Student: The target is human pterin-4-alpha-carbinolamine dehydratase: AGKAHRLSAEERDQLLPNLRAVGWNELEGRDAIFKQFHFKDFNRAFGFMTRVALQAEKLDHHPEWFNVYNKVHITLSTHECAGLSERDINLASFIEQVAVSMT

The starting minibinder is: RRRELAMRAEAHKRLLRRVAADPDYIGAMIMFPSSDEGRLIIFIYLGDGRYWYYDSDTGEEREVTLDEALEAVERALR

The predicted pose of the binder on its target:
């Protein structure tokens, strides 16, 4: 159903390498992934966040965000399973697609 | 368990304090889902220890002090 499960070790081995390759890092002390984005200006950062927000609403899965000017920091984790789930991986992949299109 | 929510709450509170200590962060936005995932909490730093606050579930939006923002984090992640 719609209940998220925490990723197994095998799922992590399958799903995390591509995200690590583009700069996502696992946090210490939390089962979460994190990336800092820098854009040319505020308008690009805001457009990036707007596109991500629309997808987050569609998926009913939202990041923990920080934005100041052209910088955006995103942390992803799934409260329902107290850690990383496929929802985090899927949203991170979408975020990467948006970020590439905005650079 | 509720330990993950407590860790999120502490992380957000630390960020709110760090932002409020630095006037260069006027305009910074901190946004996260509440514990029930269907509620969005937004803070925008206004300077001088004050935030614009929005809670999508209650519809509350107003200017708050840092202390009020910290309390709102605790409520959102309870």
């Amino acid at each position: 159903a719609g209940k998220a499960h925490r990723l197994s070790a095998e799922e992590r081995d399958q799903l995390l390498p591509n995200l690590r390759a583009v700069g996502w890092n696992e946090l210490e002390g939390r089962d979460a992934i994190f990336k800092q984005f820098h854009f040319k200006d505020f308008n690009r950062a805001f457009g990036f966040m707007t596109r991500v927000a629309l997808q987050a609403e569609k998926l009913d899965h939202h990041p923990e965000w920080f934005n100041v000017y052209n910088k955006v920091h995103i942390t992803l984790s799934t409260h329902e399973c107290a850690g990383l789930s496929e929802r985090d991986i899927n949203l991170a992949s979408f975020i990467e697609q948006v970020a590439v299109s905005m650079t | 368990r509720r330990r993950e929510l407590a860790m999120r709450a502490e992380a957000h509170k630390r960020l709110l304090r760090r932002v409020a200590a630095d006037p260069d962060y006027i305009g910074a936005m901190i946004m996260f889902p509440s514990s029930d995932e269907g509620r969005l909490i937004i803070f925008i730093y206004l300077g001088d220890g004050r935030y614009w606050y929005y809670d999508s579930d209650t519809g509350e939006e107003r200017e708050v002090t840092l202390d009020e923002a910290l309390e709102a984090v605790e409520r959102a992640l309870r």

Tutor: Every structure and outcome here is a computed prediction, and none has been measured.

Student: Can the binder variant E4F+R8Q+H12K out-bind the starting design?

Tutor: No, it is predicted to fall short. These replacements in helix 1 add an aromatic ring and rearrange charges, but neither design docks convincingly, so no contacts explain the decline.

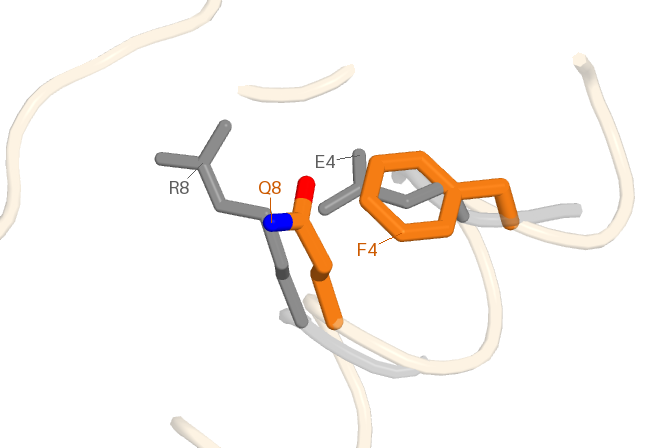
R8Q and E4F, with old side chains gray and new ones orange; target residues, blue in close-ups, are too distant to appear. Dashes in these pictures mark polar contacts in a single prediction; the description keeps to bonds found in a majority of the models.

Student: Should I expect M7Y+M31F to boost binding?

Tutor: No, expect a decline. Flexible methionines in helix 1 and strand 1 become stiffer aromatics, and the binder's placement stays uncertain.

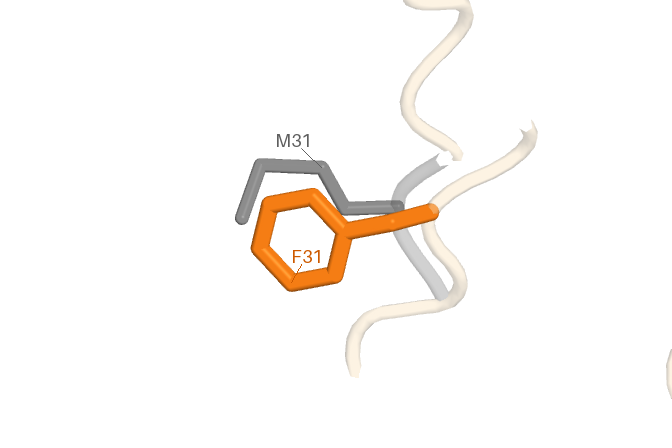
M31F, with no target residue near enough to draw.

Student: Suppose E4Q+M7I+M29E were introduced. What would happen to binding?

Tutor: It would probably weaken. Helix 1 loses an acid and gains a branched side chain, while strand 1 gains an acid. No reliable interface emerges.

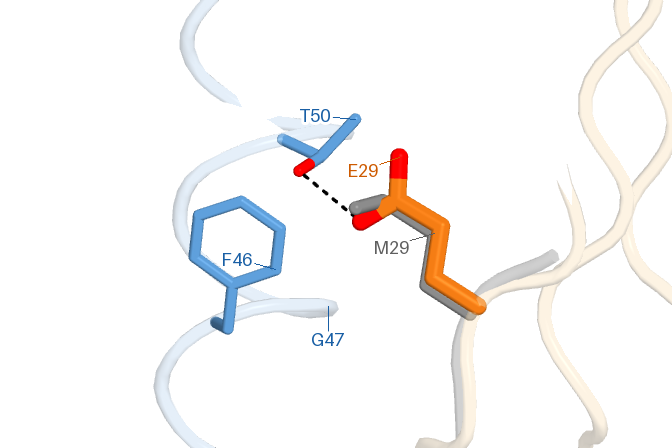
M29E, with target F46, G47 and T50.

Student: Can M7D+I26R+P33W beat the starting design?

Tutor: No, its predicted binding is weaker. With new charges in helix 1 and a loop, and tryptophan replacing proline in strand 1, it still finds no definite site.

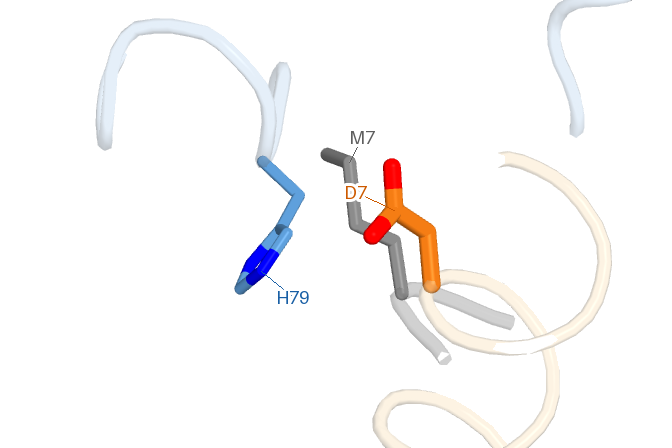
M7D, with target H79.

Student: Should I expect a boost from H12R+M31V?

Tutor: No, a decline is expected. Arginine generally suits helices and valine suits strands, but the modelled complex is too uncertain to interpret.

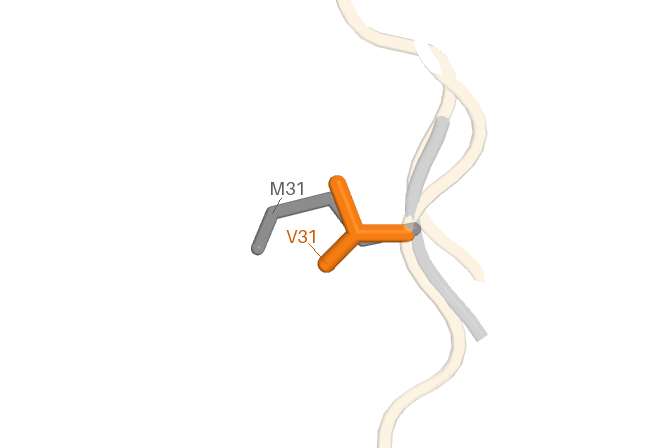
M31V, with no target residue within drawing range.

Student: What would happen with M7S+I30Y?

Tutor: Binding would probably weaken. Helix 1 gets a small polar side chain and strand 1 a large aromatic one, again without trustworthy contacts.

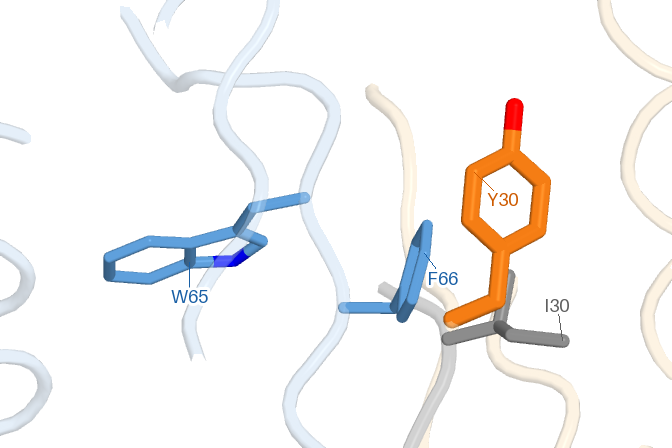
I30Y, with target W65 and F66.

Student: Can L5S+A28Y out-bind the starting design?

Tutor: No, it falls short in the prediction. It removes a hydrophobic side chain from helix 1 and adds bulk to strand 1, leaving the docking unresolved.

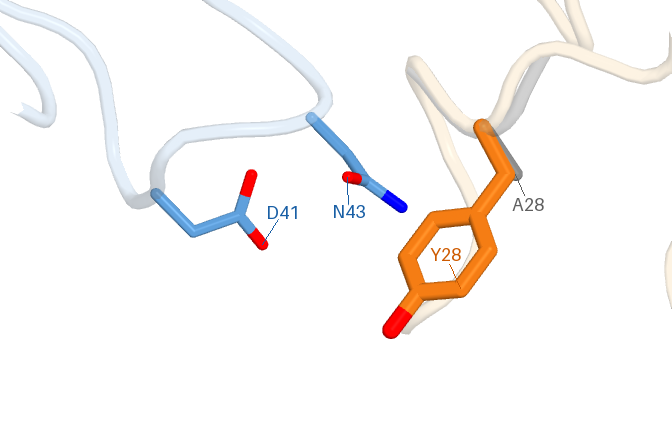
A28Y, with target D41 and N43.

Student: Should I expect E4I+L5S+M29L to help?

Tutor: No, expect weaker binding. The hydrophobic side chain shifts from binder position 5 to 4, and position 29 stays nonpolar. Without a dependable placement, the cause is unclear.

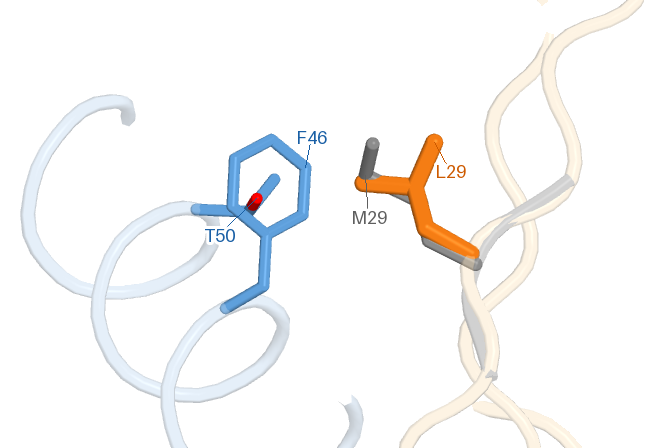
M29L, with target F46 and T50.

Student: Suppose the starting design takes E4Y+M7R+M29R. What happens?

Tutor: Predicted binding improves greatly, and the binder now has a well-defined site. In helix 1, Y4 hydrogen-bonds to target S77 and rests against H79 and A82, while binder R7 hydrogen-bonds to the backbone of target G29. In strand 1, R29 pairs backbone to backbone with target N67 and makes another hydrogen bond to it.

Tyrosine plausibly suits these target loops because it offers both a packing surface and a hydroxyl, a combination missing from the phenylalanine, glutamine and isoleucine tried there. Still, the replacements arrive together, so none earns sole credit. All carry forward as the current lead.

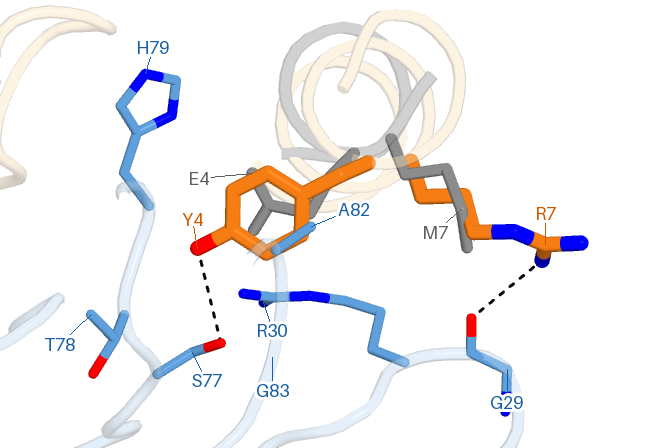
E4Y and M7R, with target G29, R30, S77, H79 and A82.

Student: Can R8V+A11D out-bind the current lead?

Tutor: Yes, by a large predicted margin. Both sit in helix 1. Binder R8 forms a salt bridge with target E64, but also lies near the positive target R30. Valine gives up that bridge and nestles against R30 instead. Binder A11 has no lasting contact, whereas D11 touches R30 and forms a salt bridge with it.

Binder Y4 also trades target H79 for contact with R30 and a hydrogen bond to the D31 backbone, while binder R1 bonds to the H79 backbone. Exchanging repulsion for attraction around R30 is a likely reason for the gain. This variant becomes the current lead.

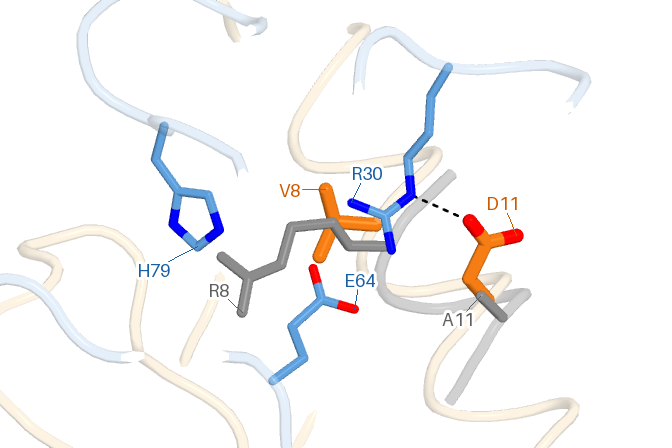
R8V and A11D, with target R30, E64 and H79.

Student: Should I expect D11Y+P33H to boost binding?

Tutor: No, expect a steep decline. Binder Y11 lies against target L27 and R30 and hydrogen-bonds to T75, but the salt bridge is gone. In strand 1, P33 contacts target P63, E64 and H79, whereas H33 meets only H62. Binder Y4 also loses its hold on target R30 and D31. New contacts, including a hydrogen bond from binder H12 to target E64, apparently cannot compensate, though either replacement could be responsible.

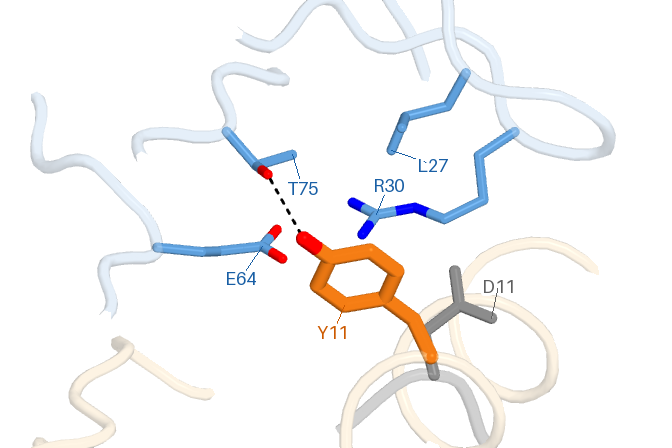
D11Y, with target L27, R30, E64 and T75.

Student: Suppose Y4V+S35L were introduced. What would happen?

Tutor: Binding would probably weaken sharply, and the binder no longer docks reliably. In the current lead, Y4 fits among target R30, D31, A82 and G83, hydrogen-bonding to S77 and the D31 backbone. Valine has neither that reach nor the hydroxyl. The binder's loop residue S35 only grazes target H79, so losing tyrosine is the likelier cause, although leucine may contribute.

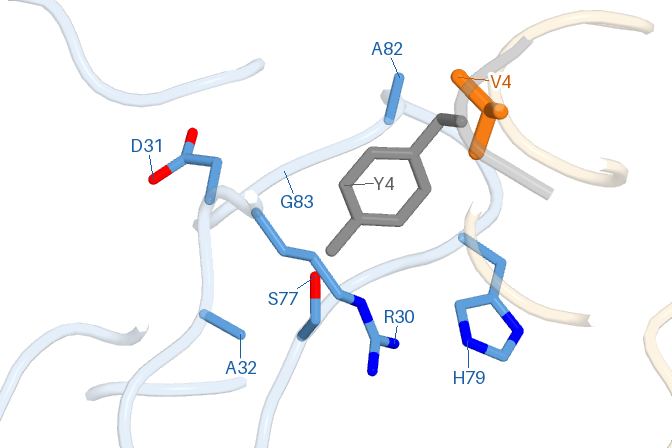
Y4V, with target R30, D31, S77, A82 and G83.

Student: Can Y4H+R7T out-bind the current lead?

Tutor: No, it is predicted to fall far short, again without a clear placement. Histidine is aromatic and polar, but may be too short to reproduce tyrosine's hydrogen bonds. Binder R7 lies along target G29 and R30, and threonine is both shorter and less comfortable in a helix. The two effects cannot be separated.

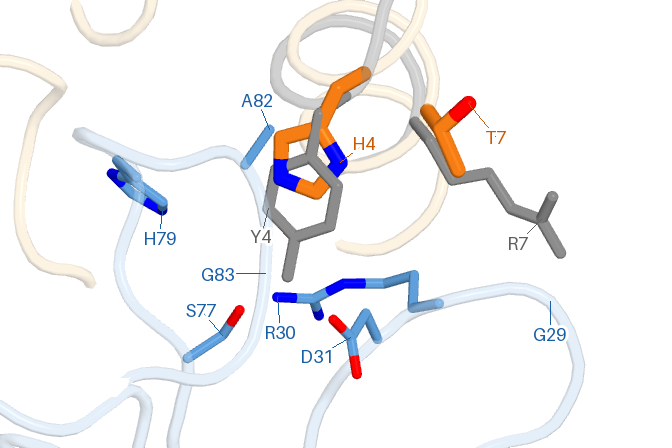
Y4H and R7T, with target G29, R30, D31 and S77.

Student: Should I expect a boost from D11E+H12R+R29M?

Tutor: No, expect a large decline. Binder E11 keeps the salt bridge to target R30, but the longer acid also approaches the negative target E64. Binder position 12 goes from simply touching E64 to forming a salt bridge with it. Binder M29 keeps the backbone pairing with target N67 but loses the extra hydrogen bond.

Meanwhile, binder Y4 loses target D31 and G83 while gaining H79 and a hydrogen bond to R30. Charge repulsion or this rearrangement may outweigh the new bridge. The current lead stays.

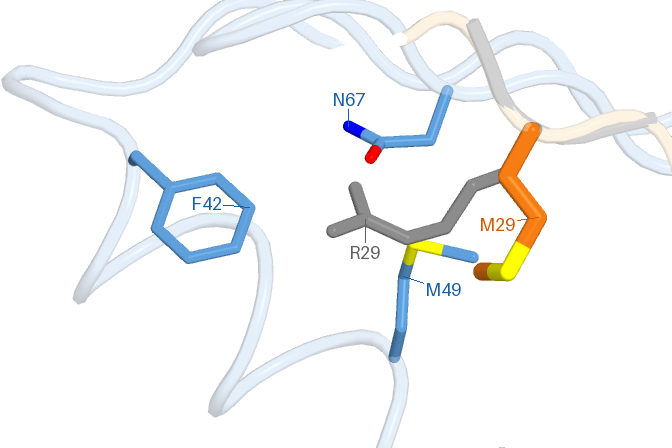
R29M, with target F42, M49 and N67.

Student: What would G27Q+E37N do to binding?

Tutor: It would probably weaken. In strand 1, G27 has no stable contact, and glutamine merely brushes target V68. The binder's loop residue E37 hydrogen-bonds to target H61 and the backbones of H79 and E80. The shorter, neutral N37 bonds to the backbones of target H62, S77 and H79. Helix 1 contacts also shift, and this mix of gains and losses does not clearly explain the decline.

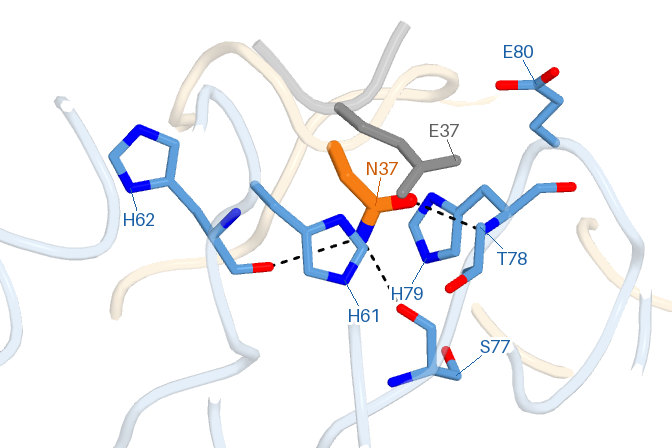
E37N, with target H61, H62, S77, T78, H79 and E80.

Student: Can R29M+R75E out-bind the current lead?

Tutor: Yes, it is predicted to, and both replacements are kept. Restoring methionine at binder position 29 preserves the backbone pairing with target N67 and drops arginine's extra hydrogen bond. Position 75, in helix 2, has no persistent target contact before or after. Binder D11 keeps its salt bridge but packs less against target R30, binder P33 leaves target E64, and binder E37 loses its bond to target H61.

These contacts do not explain the gain. Reduced positive charge might help, but neither replacement is isolated. The result does suggest that R29M alone is not what undermines D11E+H12R+R29M.

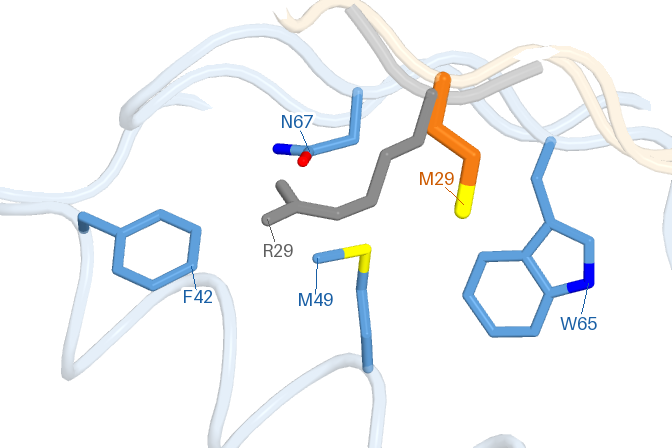
R29M, with target F42, M49, W65 and N67.

Student: Which design is best overall?

Tutor: That variant, with far better predicted binding than the start. Its net replacements are E4Y+M7R+R8V+A11D+R75E: RRRYLARVAEDHKRLLRRVAADPDYIGAMIMFPSSDEGRLIIFIYLGDGRYWYYDSDTGEEREVTLDEALEAVEEALR

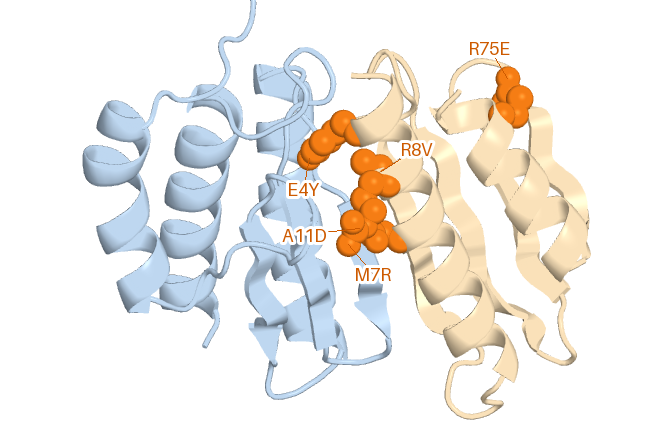
The final complex, with the target pale blue, the binder pale orange and side chains that differ from the start as orange spheres.

Student: What does this target want from a binder?

Tutor: The predictions favor a helix fitted around target R30 and the neighboring loops. On the binder, that means tyrosine at 4 for packing and hydrogen bonds, arginine at 7 reaching the target G29 backbone, a small nonpolar residue at 8, and aspartate at 11 to pair with R30.

They also favor strand pairing, with binder M29 and M31 bonding through their backbones to target N67 and W65, so position 29 does not need arginine. Binder L15, V19, Y25, A28 and I30 provide hydrophobic cover for target F66, while binder P33 and E37 engage the target's H79 loop.

The predictions argue against shorter side chains at binder positions 4 and 7, positive charge at 8, a neutral residue or longer acid at 11, histidine at 33 and asparagine at 37. Each preference is inferred from replacements made in combination.